# Editing a minibinder against shikimate kinase

The target was a Bacteroidota shikimate kinase, the enzyme that phosphorylates shikimate on the way to the aromatic amino acids.

Target sequence: MSKNIFLVGFMGCGKTTIGSLLAQKLNYNFIDTDEEIEKQGQLSIIDLFKEKGEQSFREHETEILQQILINENSAVIATGGGMPCFYENMEKMLREGFVIYLKCTPEEIAKRVAGKNSRPLLNTSDNIIGHIQKMLSLRENIYSKAHFITDASGRQTQEVLNNIYDWWQKQKI

Starting binder, 73 residues: MKKWNKEDLYLAFLIAAEESGYDPDDIDISEDDMEDMEIEKDGDDYDLTFYINSSTETFRLTEEQLRRILRIL

In silico complex, binder last:
Amino acid sequence: MSKNIFLVGFMGCGKTTIGSLLAQKLNYNFIDTDEEIEKQGQLSIIDLFKEKGEQSFREHETEILQQILINENSAVIATGGGMPCFYENMEKMLREGFVIYLKCTPEEIAKRVAGKNSRPLLNTSDNIIGHIQKMLSLRENIYSKAHFITDASGRQTQEVLNNIYDWWQKQKI
Amino acid sequence: MKKWNKEDLYLAFLIAAEESGYDPDDIDISEDDMEDMEIEKDGDDYDLTFYINSSTETFRLTEEQLRRILRIL
């Protein structure tokens, strides 16, 4: 027996990092939906947005979810931050697998998405934090439908992984 | 038809501005002012242009920077 595990949450909450480690621990496949969309379309994310726009990207997210549900039963899937918020994606994930919300504060998300590469370390922008808080408030109702919610703010990767694994052990058949 | 969510446009704008050396806290543009975003390749880099009411703002970004912005959305 096995079921797919979907990680949801805002970008920067560690879905890819935690997801790949969890997949390794469970001997599950790891799937990043953005990478799968690029593979299937044979276009980069940049080219997809440039050529076809945001709506087309959201349609590709739904299509890749359907393919995962058909083809996989032992995978950890890192979803795009917006993916649960469109179409019936969250409902399908809840019905067909386990959904885990990796929750972070707006402040922590802002630190993780802010570009450190081109500038000296600076204070995180209040405007960016405030906007992320607004976006989270719009998405929180959907993310909170997850089967398990775990706090990723200010915690080490191993601690978050352990919390998920302990929960998973209780769901095992 | 390409249609952008205003919340997504504004977040992308704030991050692009920060990546380009502007202070997002000094920006006098709101989410409601955002209209559209366009991407054009220019050599190895990209021009990301935001349409903001009656004006535009263009940021030159590396592929890595632009990819990261788009994956946030």
């Amino acid at each position: 027996m096995s079921k797919n595990i979907f990680l949801v949450g805002f970008m920067g909450c560690g879905k890819t990092t935690i997801g790949s480690l969890l997949a390794q621990k469970l001997n599950y496949n790891f799937i990043d939906t953005d990478e799968e969309i690029e593979k299937q379309g044979q276009l980069s994310i940049i080219d997809l947005f440039k050529e076809k726009g945001e709506q087309s990207f959201r349609e590709h997210e739904t299509e890749i979810l359907q393919q995962i549900l058909i083809n996989e039963n032992s995978a950890v899937i890192a979803t795009g931050g917006g993916m649960p918020c469109f179409y019936e994606n969250m409902e399908k994930m809840l019905r067909e697998g386990f959904v885990i919300y990796l929750k972070c504060t707006p402040e922590e998300i802002a630190k993780r998405v802010a570009g450190k590469n081109s500038r000296p370390l600076l204070n995180t922008s209040d405007n960016i934090i405030g906007h992320i808080q607004k976006m989270l408030s719009l998405r929180e109702n959907i993310y909170s439908k997850a089967h398990f919610i775990t706090d990723a703010s200010g915690r080490q990767t191993q601690e978050v992984l352990n919390n998920i694994y302990d929960w998973w052990q209780k769901q095992k058949i | 038809m390409k249609k952008w969510n205003k919340e997504d446009l504004y977040l992308a704008f704030l991050i692009a501005a920060e990546e380009s050396g502007y202070d997002p806290d000094d920006i006098d543009i709101s989410e409601d002012d955002m209209e559209d975003m366009e991407i054009e390749k220019d050599g190895d880099d990209y021009d990301l242009t935001f349409y903001i009411n009656s004006s535009t703002e263009t940021f030159r970004l590396t592929e890595e920077q632009l990819r990261r912005i788009l994956r946030i959305l």

The site was mostly helical. On one side, the target offered nonpolar I45, I46 and F49 among charged residues such as D34, E38, E54 and R58. On the other it presented V113 and a helical stretch running from D126 to R139, with loops contributing F10, M11, F86, R119 and S125.

All structures here were computer models, and each effect on binding was predicted from them rather than measured. Every round edited the binder's parent sequence, meaning the best design up to that point, and was compared with it.

Round 1. R to H at position 68 and I to S at position 72 gave a predicted gain. Both sat in the binder's second helix. H68 kept the arginine's hydrogen bond to the backbone of target V113 and rested against V113 instead of G115. S72 only grazed target M11 and V113, where the isoleucine had packed, while binder L14 picked up target H131. Smaller side chains may have let the binder settle better, though neither edit was tested alone. This design became the parent sequence.

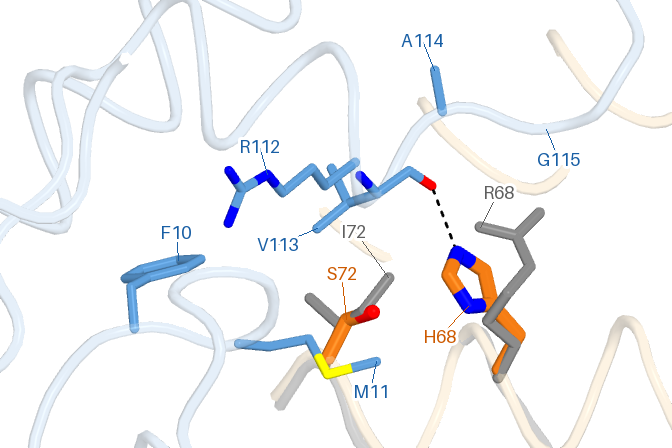
R to H at position 68 and I to S at position 72 near target M11, V113 and G115, with old side chains gray, new ones orange and target residues blue. Each close-up shows one of several predicted models, with close polar atoms joined by dashes; a bond that most other predictions lack is treated as absent in the text.

Round 2. With G to A at position 21 and I to V at position 27, computed binding stayed about level. Both loop positions were peripheral: A21 just reached target R119 and L122, and V27 lost a faint contact with target N127. Binder D25 let go of target S125 while binder E18 gained a hydrogen bond to it, possibly an even trade. The parent sequence was kept.

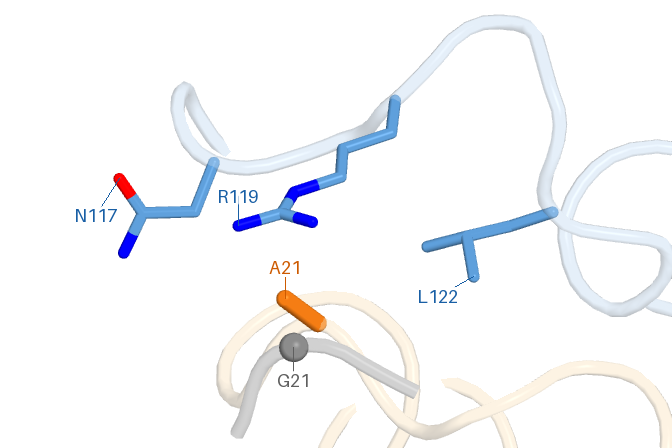
G to A at position 21, with target N117, R119 and L122.

Round 3. D to R at position 8 and E to I at position 18, both in the first helix, had no clear predicted effect. D8 had formed salt bridges with target R58 and R139 while lying near the like-charged E54. Arginine reversed this, pairing with E54 and reaching F86 but facing the target's arginines. I18 added target A114 to the existing contact with I128. In such a mixed patch, either charge at position 8 apparently found both partners and repulsion. Neither edit was carried forward.

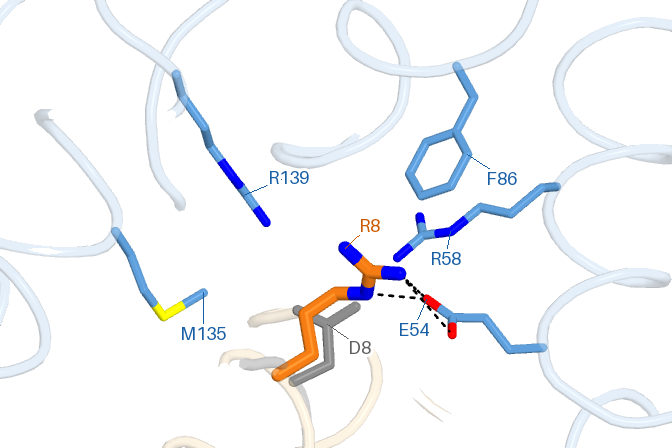
D to R at position 8, with target E54, R58, F86 and R139.

Round 4. The calculation disfavored I to W at position 15 combined with R to S at position 67. In the first helix, W15 spread beyond target V113 to A114 and I128. In the second, S67 touched target I46 but gave up the salt bridge to E38, and binder R71 switched from target D32 to E38. The disturbed charge pairing or the tryptophan's bulk could have outweighed the added packing. The parent sequence stood.

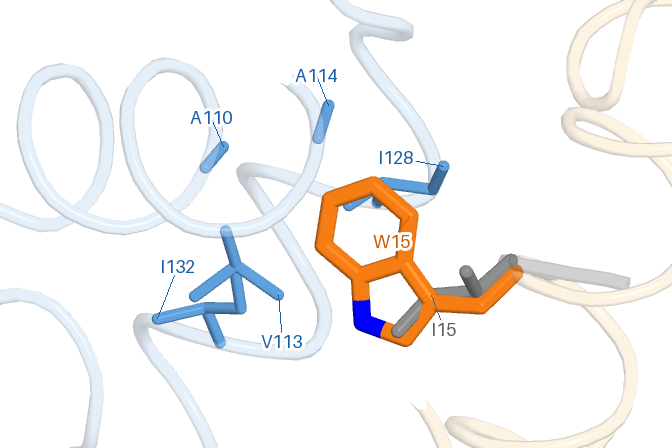
I to W at position 15, with target V113, A114 and I128.

Round 5. E to D at position 18 and I to T at position 39 produced a large predicted loss. The shorter D18 traded packing on target I128 for a salt bridge with R119. In the binder's first strand, I39 had lain against target F49 and K50, whereas threonine only brushed K50. Binder L70 also lost target I45. Thinner nonpolar packing was a plausible cause, since an exposed salt bridge often repays little. Both edits were dropped.

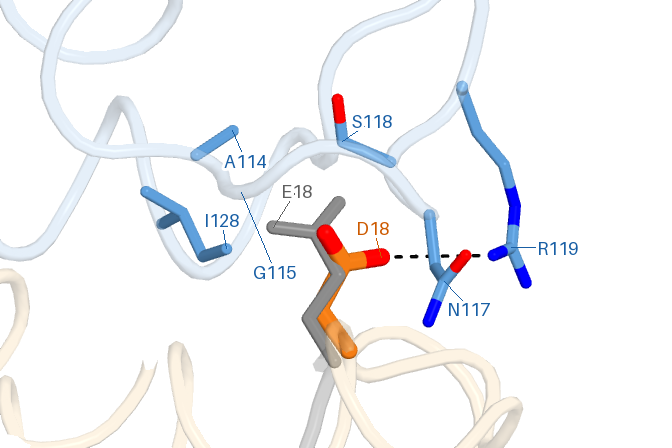
E to D at position 18, with target A114, R119 and I128.

Round 6. After Y to F at position 10 and L to K at position 66, computed binding went down sharply. The model could not place this binder with confidence, so its new contacts were unknown. In the parent sequence, Y10 in the first helix had hydrogen-bonded to target N127 and packed against H131, and L66 in the second had covered target I46. Removing the hydroxyl or putting a charge beside that isoleucine might each have hurt. The parent sequence remained.

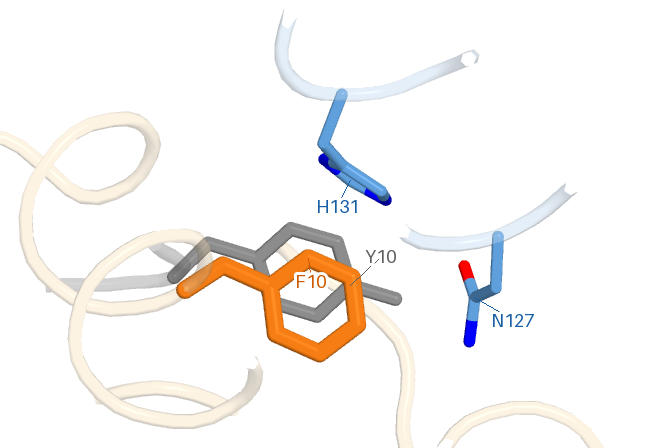
Y to F at position 10, with target N127 and H131.

Round 7. The design with D to L at position 25 and R to F at position 67 was expected to be a much weaker binder. From its loop, D25 had hydrogen-bonded to target S125 and the backbone of D126 and N127. Leucine's side chain could make no such bonds and merely skimmed N123. F67 lay on target I45 and I46 in place of the E38 salt bridge, and binder L70 lost I45, perhaps displaced by the ring. Either edit could have been responsible, and neither was kept.

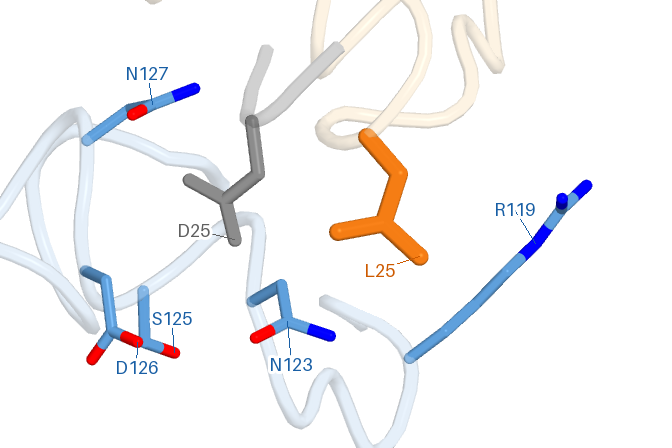
D to L at position 25, with target N123, S125, D126 and N127.

Round 8. I to V at position 15 and D to P at position 25 left the prediction essentially unchanged. Valine still packed on target V113. P25 had no lasting target contact, and binder P24 lost its backbone hydrogen bond to target N127. The aspartate's bonds thus looked dispensable, at least with proline there, so their loss alone was unlikely to explain round 7. The parent sequence carried on.

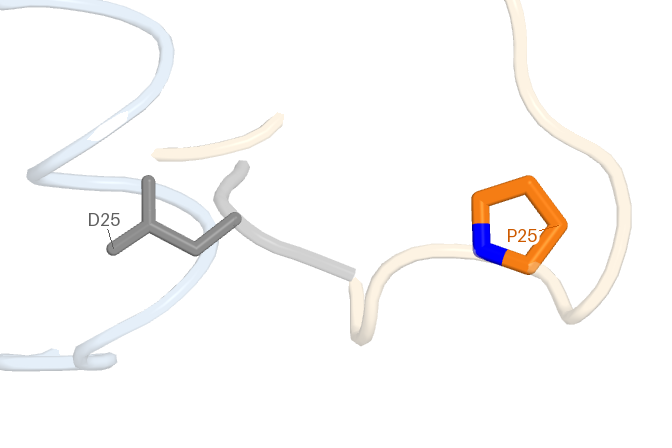
D to P at position 25, with the old binder overlaid on the new pose and no target residue near enough to draw.

Round 9. For Y to R at position 10 and E to K at position 19, the predicted effect was strongly negative. R10 hydrogen-bonded to both target N127 and H131. K19, in the first helix, bonded to the backbone of target A114, which the glutamate had hardly touched. Binder D8 lost its packing on target E54. These contacts did not explain so large a drop, though extra positive charge near target K116 and K134 may have been unwelcome. The edits were discarded.

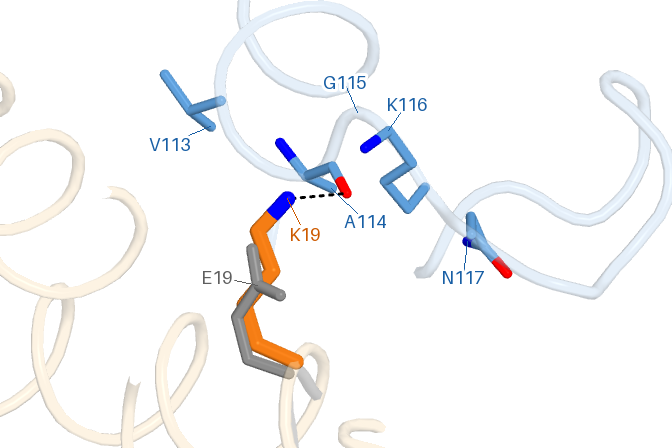
E to K at position 19, with target A114, G115 and K116.

Round 10. G to D at position 21 and E to L at position 63 were heavily disfavored by the calculation. D21 gained a salt bridge with target R119, while binder D25 lost target S125. In the second helix, L63 stayed as marginal to target I46 as the glutamate had been. The contacts gave no clear cause, but as in round 5, a bridge to R119 did not secure a gain. The parent sequence was retained.

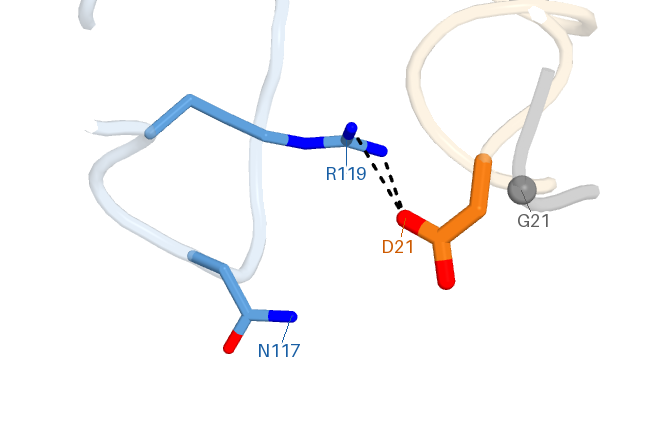
G to D at position 21, with target N117 and R119.

Round 11. Computed binding went up with N to F at position 5 and E to A at position 19. In the binder's opening loop, F5 kept the backbone hydrogen bond to target E54 and laid its ring against E54 and F86. Binder K3 gained a backbone bond with target Q55, and binder S72 now packed on target V113. A19 shed a charge that had made only glancing contact. The aromatic packing was a possible source of the gain, but the alanine could equally have helped. This became the new parent sequence.

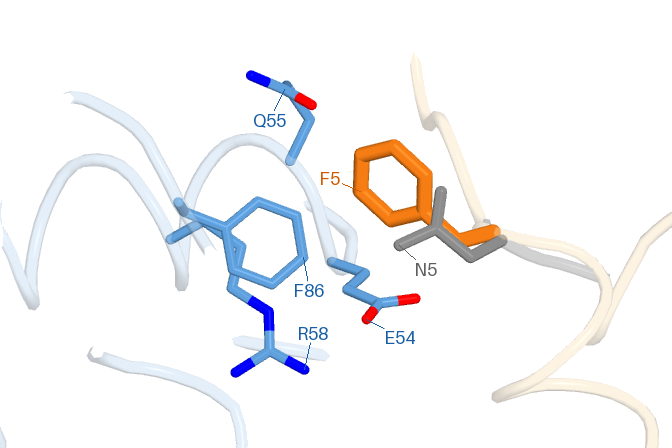
N to F at position 5, with target E54, Q55, R58 and F86.

Round 12. D to P at position 25 and L to I at position 73 brought neither a predicted gain nor a loss. Proline again gave up the loop's contacts with target S125, D126 and N127. At the binder's C-terminus, I73 packed on target F49 but lost the backbone hydrogen bonds to R58 and R139, so packing may have offset lost polar contacts. The parent sequence did not change.

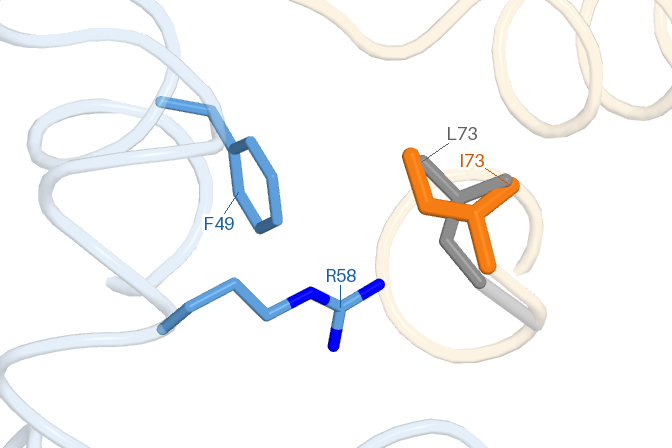
L to I at position 73, with target F49 and R58.

Round 13. The calculation was roughly indifferent to K to E at position 2 together with F to N at position 5. In the opening loop, E2 lost the lysine's hydrogen bond to the backbone of target K50 and its packing on K52 and G53. N5 kept the backbone bond to target E54 but left F86, which binder M1 then covered, along with Q55 and R58. The methionine may have stood in for the ring, so F5 did not appear essential. Neither edit was adopted.

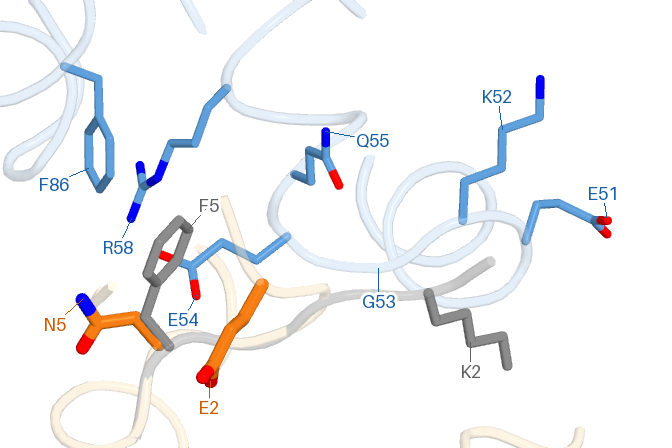
K to E at position 2 and F to N at position 5, with target K52, G53, E54, Q55 and F86.

Round 14. D to S at position 8 and L to Q at position 73 led to a predicted loss. S8 hydrogen-bonded to target E54 but lacked the salt bridges to R58 and R139, while Q73 preserved the backbone bonds to those arginines. Binder L14 also lost target H131. Since arginine had been tolerated at position 8, the cost may have come from having no salt bridge there at all, or from the polar glutamine near target F49. The parent sequence was kept.

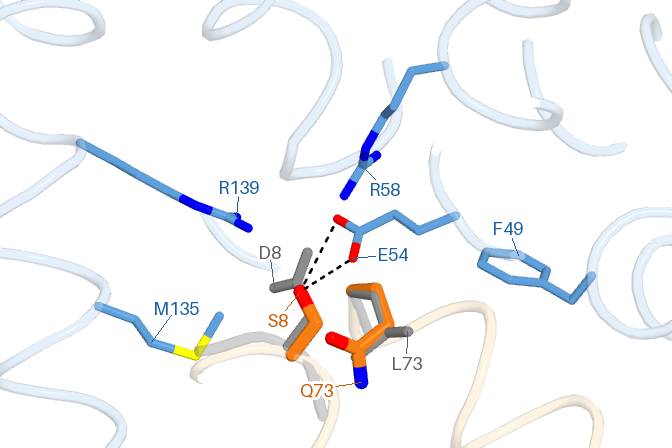
D to S at position 8 and L to Q at position 73, with target F49, E54, R58 and R139.

Round 15. With D to N at position 25 and L to R at position 66, the predicted effect was steeply negative. No reliable binding arrangement emerged, leaving the new contacts uncertain. The change beside the target's S125 loop was conservative, whereas arginine replaced the leucine covering target I46. The echo of round 6 cast suspicion on a positive charge at position 66, without isolating it. Both edits were set aside.

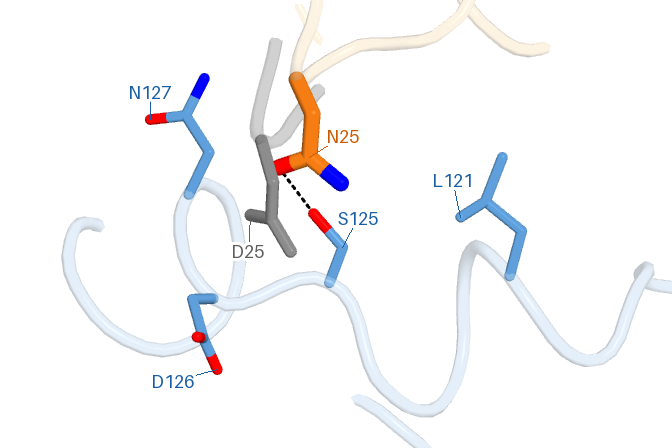
D to N at position 25, with target S125, D126 and N127.

Round 16. F to E at position 5 and L to W at position 70 yielded a design expected to bind more weakly. E5 lost its hold on target E54 and F86, perhaps repelled by E54. In the second helix, L70 had nestled against target I45, I46 and F49. Tryptophan kept F49 but otherwise lay against residues including D34, I37, L48, K52 and F57, and binder K2 and K3 lost hydrogen bonds to the target's backbone. The large ring may have forced a poorer fit despite its wider reach. The parent sequence stayed.

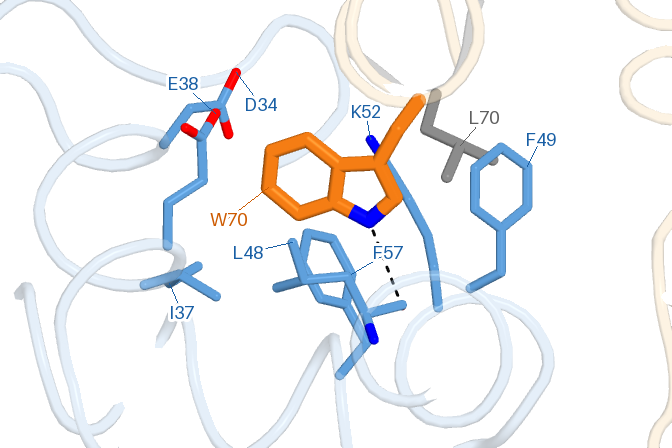
L to W at position 70, with target D34, I37, L48, F49, K52 and F57.

The best design overall came from round 11. It carried N to F at position 5, E to A at position 19, R to H at position 68 and I to S at position 72. Its interface was modelled with confidence, and it was predicted to bind far better than the start.

Final sequence: MKKWFKEDLYLAFLIAAEASGYDPDDIDISEDDMEDMEIEKDGDDYDLTFYINSSTETFRLTEEQLRHILRSL

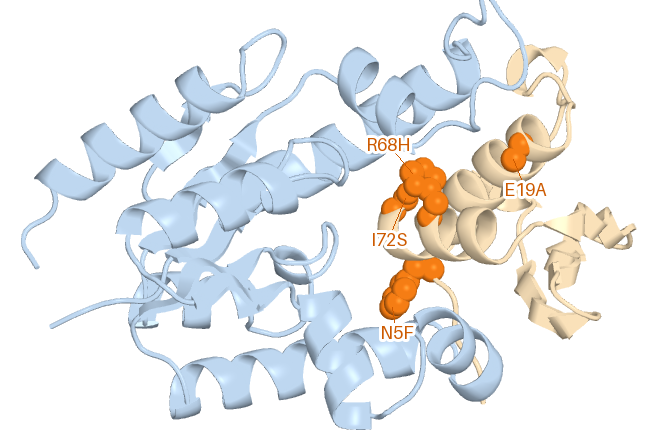
The final complex, with the target pale blue, the binder pale orange and side chains that differ from the start as orange spheres.

Because edits came in pairs, the lessons about single positions were inferences. The predictions favored medium-sized nonpolar side chains at binder positions 39, 66 and 70, over the target's I45, I46 and F49. Across the site, they favored keeping tyrosine at position 10 against target N127 and H131, with the unedited L11 and L14 packing alongside. The preferred designs had a charge at position 8 among target E54, R58 and R139, and arginines at 67 and 71 facing target E38, D32 and D34. They also had compact residues at 15, 68 and 72 around target V113, alanine at 19, and nonpolar cover for target F86. Position 25 accepted aspartate or proline.

The calculation disfavored designs with a positive charge at 10, 19 or 66, tryptophan at 15 or 70, a polar residue at 39, no arginine at 67, or a new aspartate reaching for target R119. Extra contacts were no guarantee of a predicted gain, and the favored designs were those that kept the existing nonpolar patches covered and the charges paired.